# A minibinder against an AfsA-related hotdog domain

The starting design was a 68-residue minibinder that laid its first strand along a strand of the target, with helices and loops closing in around that pairing. The target was an AfsA-related hotdog domain-containing protein from an unclassified Amycolatopsis, and the sequence used may be just one domain of it. All structures and binding outcomes here were predicted by a model, and none was measured in an experiment.

Target sequence: MIQKMRGDGMPGATKLVGGQGVAECDWDRIRDEIAHRGTSGEVEIHPLTHGPLSDRSETHKHNPHNVLVAGLEPVGDHEFEAALRLHNDQEFQLDHMGVHVQGMIVLEAARQMYLAVCERYYPGEGEIHLFDKMETTFRNFLYPLETRLRSAVTAGTSDLGRPVFDVRTEFRQAGLHIAEVRTVGTALSAQSLERKEHRGAERALRHALKNAPAPDPAR

Starting binder sequence: MDVFDPSPDDPIPLVLAVNRAQLEAIERGDRRWDALFGPNGRAIVIYKGDLYVYRNRRLRKVASRRRR

In silico complex, binder last:
Amino acid sequence: MIQKMRGDGMPGATKLVGGQGVAECDWDRIRDEIAHRGTSGEVEIHPLTHGPLSDRSETHKHNPHNVLVAGLEPVGDHEFEAALRLHNDQEFQLDHMGVHVQGMIVLEAARQMYLAVCERYYPGEGEIHLFDKMETTFRNFLYPLETRLRSAVTAGTSDLGRPVFDVRTEFRQAGLHIAEVRTVGTALSAQSLERKEHRGAERALRHALKNAPAPDPAR
Amino acid sequence: MDVFDPSPDDPIPLVLAVNRAQLEAIERGDRRWDALFGPNGRAIVIYKGDLYVYRNRRLRKVASRRRR
């Protein structure tokens, strides 16, 4: 009696629902298994879709596996949405055996969302974003399933004339608020950053050398 | 009976990529995974391209990634 697969409505077919980290080649393998078993007409595949990944240059990531933001688009005045795309790192050797995503992934996704939004929709003479503050509230556990990010941006100018961004990013899953991250930062030129880094690194190294233990004379 | 055999009475199957520690926990029947798979749920678990079928808190490999 279970053979009653009807074309006149939604059949009683099995639905495969995709979670995070399932690549297209994985779905190809699943489709091959379905075809081999001769049940392809009774299995519906629903991959997790997220749209195009954010540019690696916008998220400041070399490895595309580390890009966590996809499908970024404006949804209102100074409001933006994207999907979380989690490539579950198979080289993650920490003692994380649980079903929920680590909170640090939420922070990194919020950082990438901030950068992608600001660089794409608030371009200016500032090229580098420095974070002054990140405030995070975790409300519910995040699972490796479909997740939406929504950011609201308040843009301004500091007393020194530098662009300032106050970005509030909300993570939602299954109708629940997962987390909220407020990121406040300033934009400055790459040249200004280089000068700050040079001075800071010189000072830090000089301090370290003054307080370092004596080197081994047998060098 | 696995996830590839249609059954209208079964829970909705999930397809999920996992890391090594998660795969081992699922293989041991770690109850923390009941939140996603349920005790009688069906799922496909993917680890480094290998396909596993989850059923009755057990994993069974169904297909291996072809090596070159």

Binder P13 and V15 hydrogen bonded, backbone to backbone, with the target stretch from V17 to G19, and the V15 side chain sat among target L16, V22, W27 and I30. Binder L14 and L16 reached the target loop carrying P144 and L145. The binder's helices met target M97, G98 and V99, while binder F4 and L51 rested against the target helix running from D26 to R37. Each mutant was made from the best design so far, which I call the template, and compared with it.

## The first helix and the loop around target M97

The first mutation, R28->Y, left predicted affinity essentially unchanged. The arginine, in the binder's first helix, had only grazed target M97, and the tyrosine found no lasting contact. Nearby, binder A25 settled against M97 without evident benefit, and the starting design remained the template.

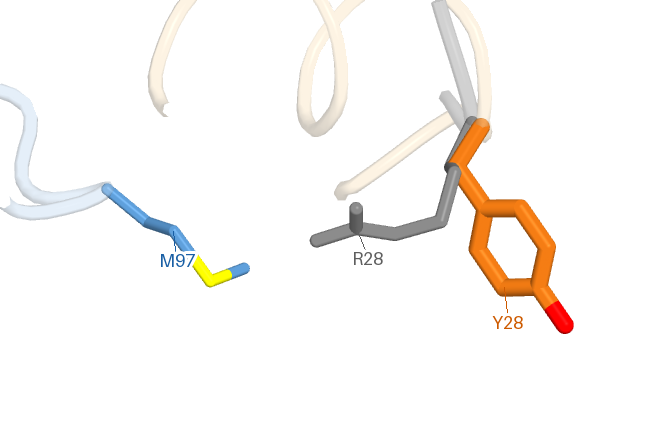
R28->Y beside target M97, with the old side chain in gray, the new one in orange and target residues in blue. The close-ups each come from a single predicted structure, whose polar contacts are dashed; the description keeps to bonds found in a majority of the models.

A21->R, earlier in the same helix, brought neither a predicted gain nor a loss. The alanine had rested on target M97, whereas the longer arginine reached target L94, lying against it and hydrogen bonding to its backbone. Binder A17 and N19 picked up target D89, and the backbone of binder V62 bonded to target R37, but binder Q22 lost its hold on target M97 and G98. The new contacts may simply have offset the lost ones, and the alanine stayed.

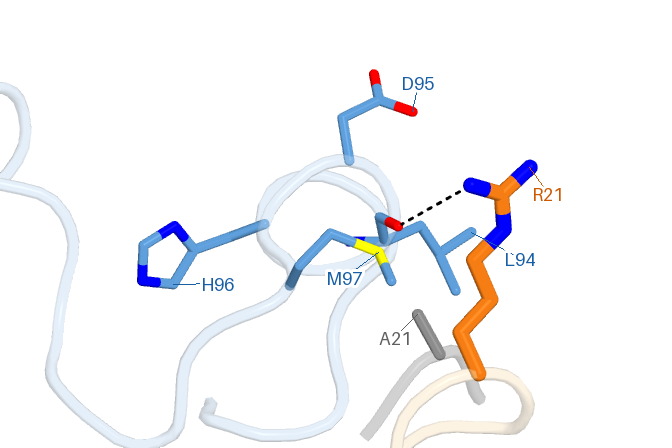
A21->R with target L94, D95, H96 and M97.

Predicted affinity also held level with R28->K, which was not kept. Lysine preserved the positive charge but, like tyrosine, gave up the glancing contact with target M97, while binder A25 again came against that methionine. With arginine, lysine and an aromatic ring faring alike, position 28 appeared to contribute little to the interface.

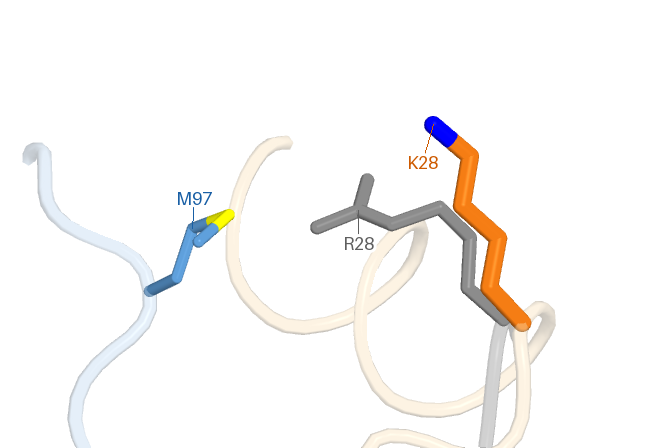
R28->K beside target M97.

## The end of the pairing strand

A17->L, in the binder's first strand, decreased predicted affinity. The alanine had sat against target G21, with its backbone hydrogen bonded to target N88. Leucine touched both residues but no longer made the hydrogen bond, and a contact between binder A25 and target M97 did not make up the difference. A target glycine lets a partner approach closely, so I suspect the bulkier side chain disturbed a snug fit. The template kept A17.

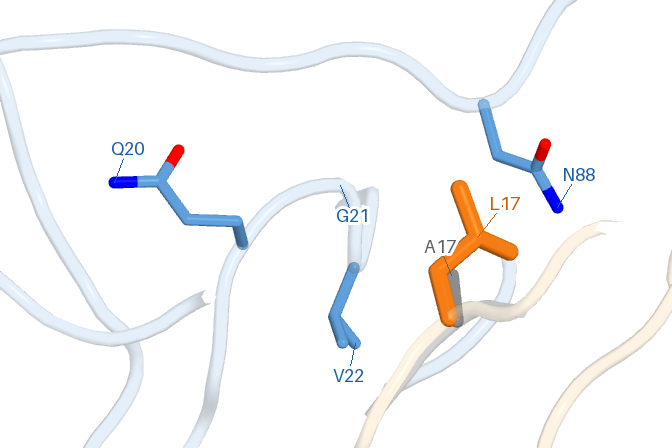
A17->L with target Q20, G21, V22 and N88.

## Binder loops and the target helix

Reversing a loop charge with K48->D made no appreciable difference to predicted affinity. The lysine had just brushed target E91, and the aspartate had no stable partner, although binder A25 once more met target M97. A firm ion pair with E91 should have made this reversal costly, so the lysine was probably too loosely engaged to matter. The template was unchanged.

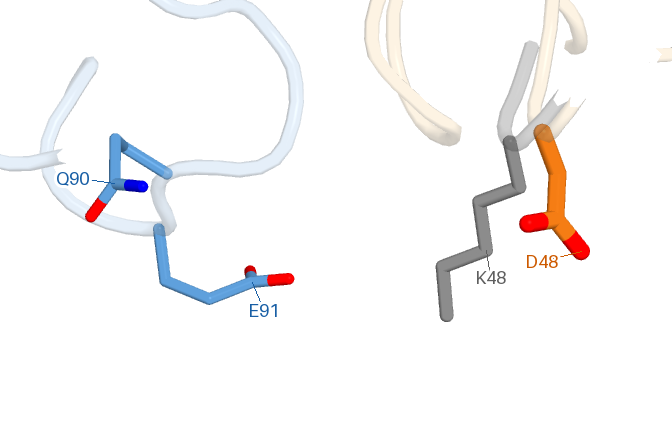
K48->D near target Q90 and E91.

R65->N, in the binder's C-terminal tail, was likewise neutral for predicted affinity and was set aside. Arginine and asparagine both made only marginal contact with target R29. Removing a positive charge near another might have relieved some repulsion, but in this template the tail seemed too lightly attached for that to register.

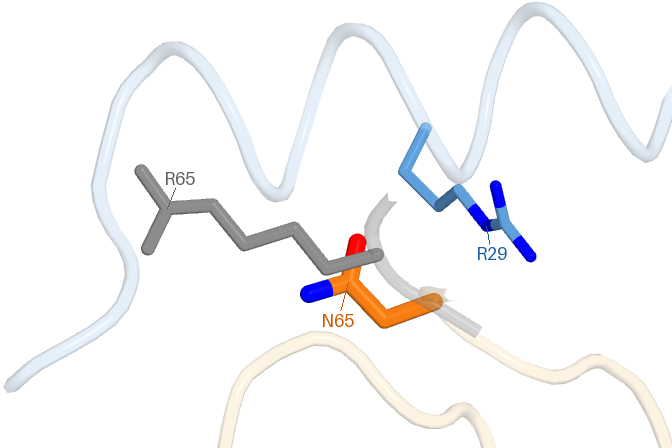
R65->N near target R29.

Next door, S64->M gave a predicted gain. The serine had made no consistent contact, while the methionine lay against target R29. An arginine offers a stretch of hydrocarbon beneath its charged tip, which suits a flexible nonpolar partner. Binder R65 now formed a salt bridge with target E33 and a hydrogen bond with target H36, and binder D5 paired with target R37. The benefit may have come from the methionine securing the tail together with these polar contacts along the helix. This mutant became the template.

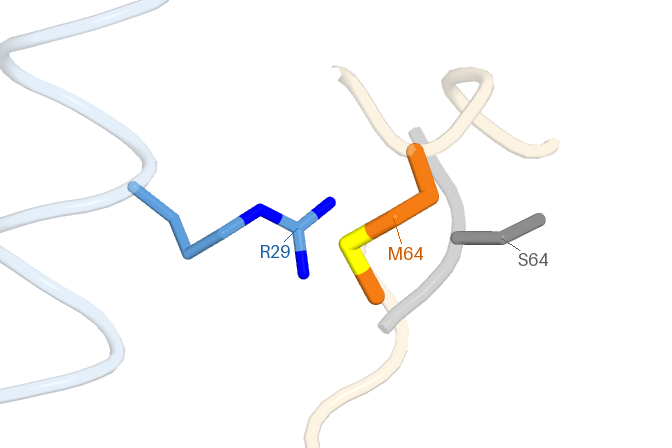
S64->M with target R29.

F4->E, in the binder's N-terminal loop, produced a predicted loss. The phenylalanine ring had nestled among target I30, E33, I34 and R37, and its backbone had bonded to target T39. Glutamate held none of these contacts, and the binder shifted on the target. The salt bridges from binder D2 and D5 to target R37 disappeared, as did the contact of binder P6 with target E42. I read F4 as a hydrophobic anchor for the whole loop, a role poorly suited to a carboxylate beside isoleucines and another glutamate. The phenylalanine was retained.

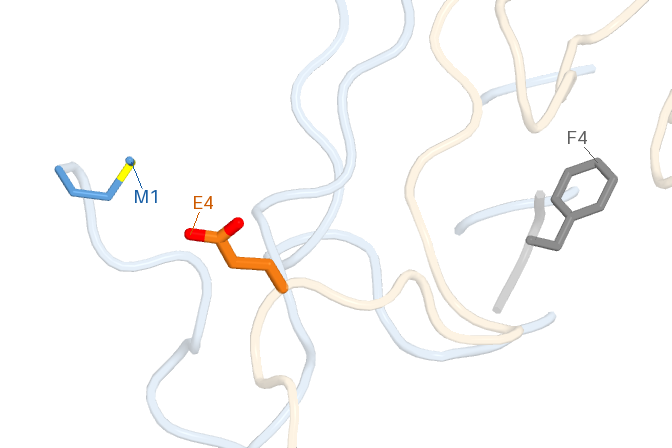
F4->E, with the old binder laid onto the new pose and target M1 drawn.

With R65->H, predicted affinity stayed about where it was. Histidine still leaned on target H36 but lost the arginine's hydrogen bond to it, along with the salt bridge to target E33. Those bonds therefore looked dispensable, as surface polar contacts often are when water competes for them, and they were probably not the main source of the predicted gain from M64. The template kept R65.

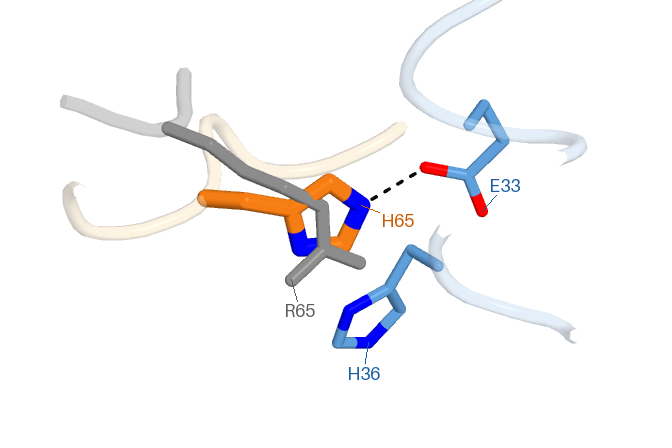
R65->H with target E33 and H36.

## The pairing strand and its flanks

Predicted affinity increased with A17->P. In this template, the alanine had touched target G21 and V22 and made a backbone hydrogen bond with target Q20. Proline, which has no amide hydrogen to donate, lacked that bond but fitted against target Q20, G21, V22 and D89, and its backbone bonded to target N88. Binder L16, N19 and L36 also gained contacts with target N88, D89 and L145, respectively. The compact ring plausibly filled the space and restrained the backbone in a useful shape, without the reach of the leucine tried earlier. P17 joined M64 in the template.

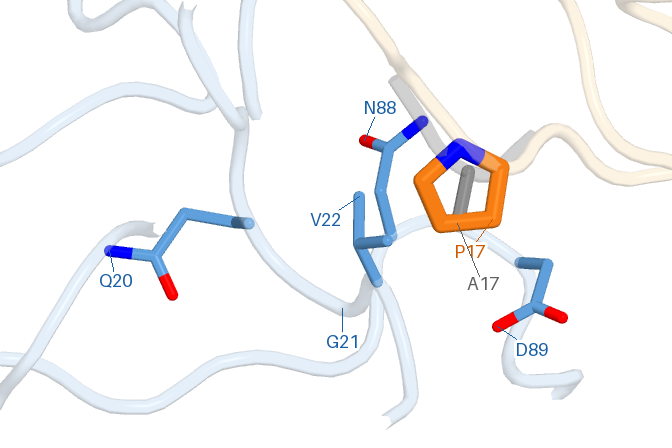
A17->P with target Q20, G21, V22, N88 and D89.

W33->F, in the binder's second helix, had little effect on predicted affinity. Either aromatic ring rested on target V99. Elsewhere, binder N19 lost a hydrogen bond to the backbone of target H96, and binder Q22 and L36 drew away from target M97 and L145, at no clear cost. The smaller ring was apparently enough to cover the valine, but it offered no advantage, so W33 stayed.

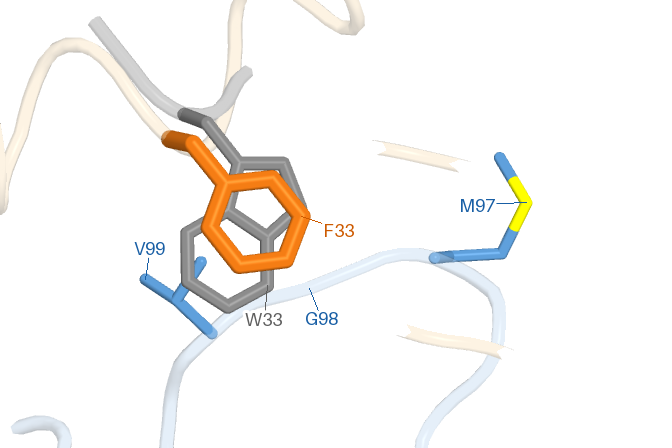
W33->F with target M97, G98 and V99.

Back in the first strand, L14->N lowered predicted affinity and was dropped. The leucine had lain against target L145, whereas asparagine left that partner and only skimmed target L16 and V17. Although similar in branching, asparagine is polar and costly to strip of water. Losing the hydrophobic contact between the leucines was the likely cause.

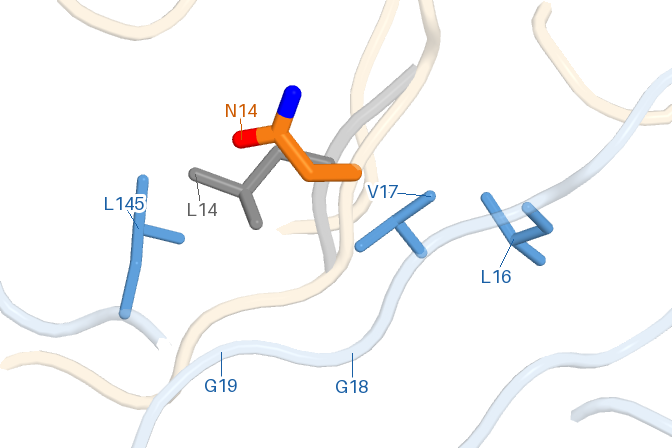
L14->N with target L16, V17, G18, G19 and L145.

A predicted loss also followed P17->T. Threonine kept the backbone bond to target N88 and the contact with target G21, and even added a hydrogen bond to the G21 backbone. However, it gave up target Q20, V22 and D89, and the contacts that binder L16, N19 and L36 had gained with proline vanished. This reversal supported the idea that proline's shape and rigidity organized the surrounding interface, and were worth more than the new hydrogen bond. Proline remained in the template.

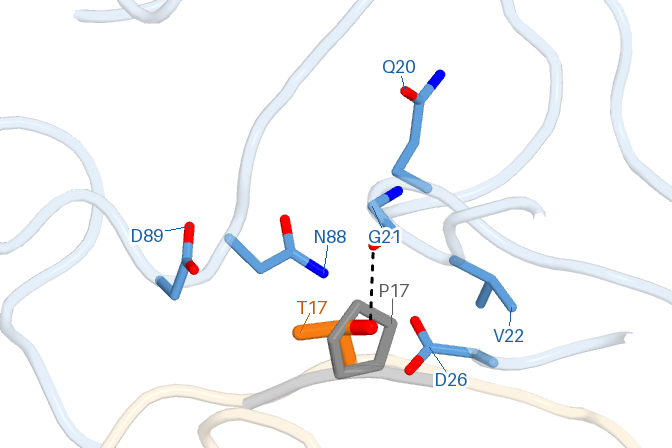
P17->T with target Q20, G21, V22, D26, N88 and D89.

I12->E, in the binder loop leading into the strand, raised predicted affinity. Glutamate lay against target V17 just as isoleucine had, and the differences appeared elsewhere. The backbone of binder S7 bonded to target T14, binder P11 made a backbone-to-backbone bond with target K15, and binder V15 regained target L16, while binder L51 lost target I30. In effect, the strand pairing grew longer. A negative charge near target K15 may have encouraged this, but no salt bridge appeared, and the glutamate's own contacts did not explain the result. E12 was carried forward with P17 and M64.

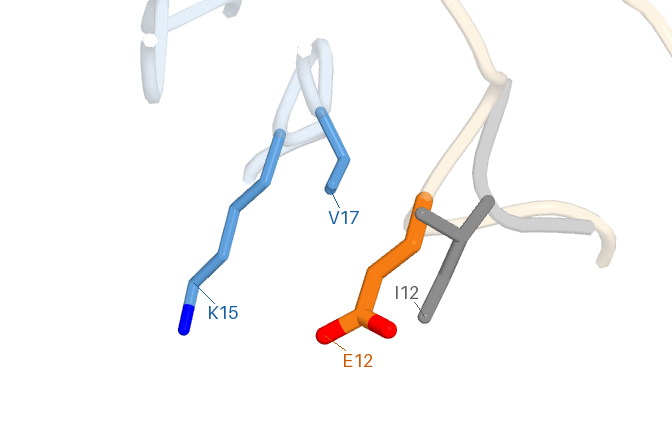
I12->E with target K15 and V17.

On that template, L14->K decreased predicted affinity. Lysine kept the leucine's contact with target L145 and added target V17, while binder V3 and V62 gained target L16 and E33. Against that, binder V15 lost target I30, binder P17 lost target V22, and binder Q22 lost target M97. Placing a charge between nonpolar side chains, together with the loosening along the strand, could account for the decline. The leucine stayed.

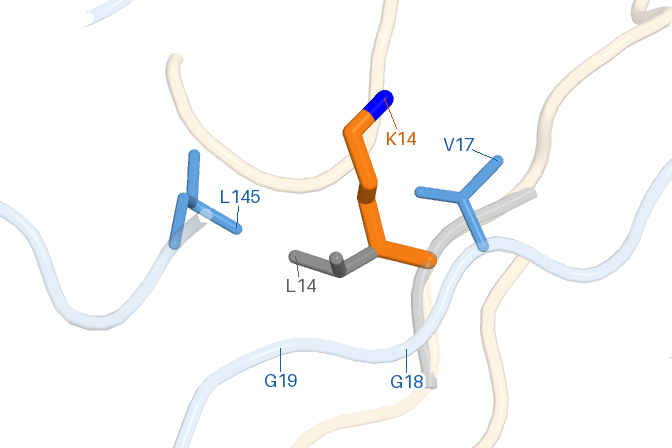
L14->K with target V17, G18, G19 and L145.

L14->F brought a predicted loss as well. The ring touched target V17 in addition to the leucine's partner, L145. Binder V3 and E12 gained contacts with target L16 and K15, and binder W33 bonded to the backbone of target M97, but binder M64 came away from target R29. These contacts gave no clear reason for the outcome. Since polar, charged and aromatic replacements had all fallen short, position 14 seemed to need leucine's size and shape as well as its hydrophobicity, and the template was left as it was.

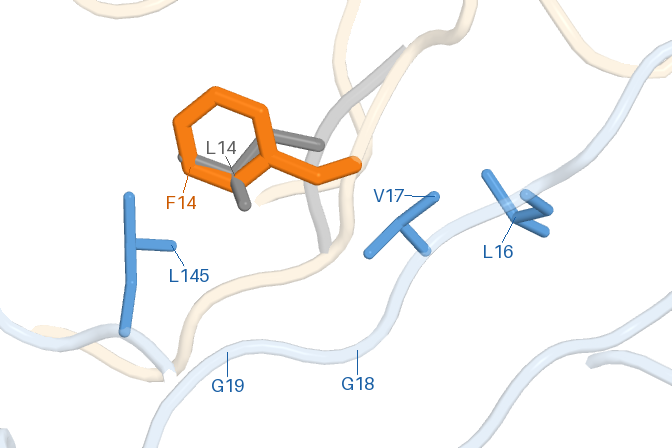
L14->F with target L16, V17, G18, G19 and L145.

## The interface as a whole

The best design carried I12->E, A17->P and S64->M. It showed a large predicted gain over the starting design, and its interface was modelled with confidence.

Final binder sequence: MDVFDPSPDDPEPLVLPVNRAQLEAIERGDRRWDALFGPNGRAIVIYKGDLYVYRNRRLRKVAMRRRR

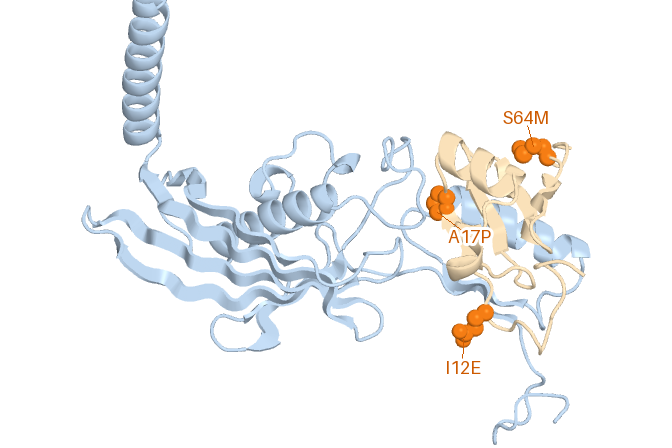
The final complex, with the target in pale blue, the binder in pale orange and the side chains that differ from the start as orange spheres.

The predictions favored a binder whose backbone paired with the target from K15 to G19, through binder P11, P13 and V15. Along this segment they preferred glutamate to isoleucine at binder position 12, leucine at 14 against target L145, and a compact, rigid proline at 17 against target Q20, G21 and V22. Binder V15 occupied a central hydrophobic patch, although no mutant tested it. On the target helix, they favored nonpolar side chains from both ends of the binder, with phenylalanine at position 4 beside target I30 and I34, and methionine at 64 against target R29.

The changes to avoid, by these predictions, were glutamate at binder position 4, asparagine, lysine or phenylalanine at 14, and leucine or threonine at 17. Either aromatic ring tried at position 33 served against target V99, and binder positions 21, 28, 48 and 65 tolerated their substitutions without benefit. Overall, predicted affinity seemed to follow backbone pairing and well-fitted nonpolar side chains more closely than any single side-chain hydrogen bond or salt bridge.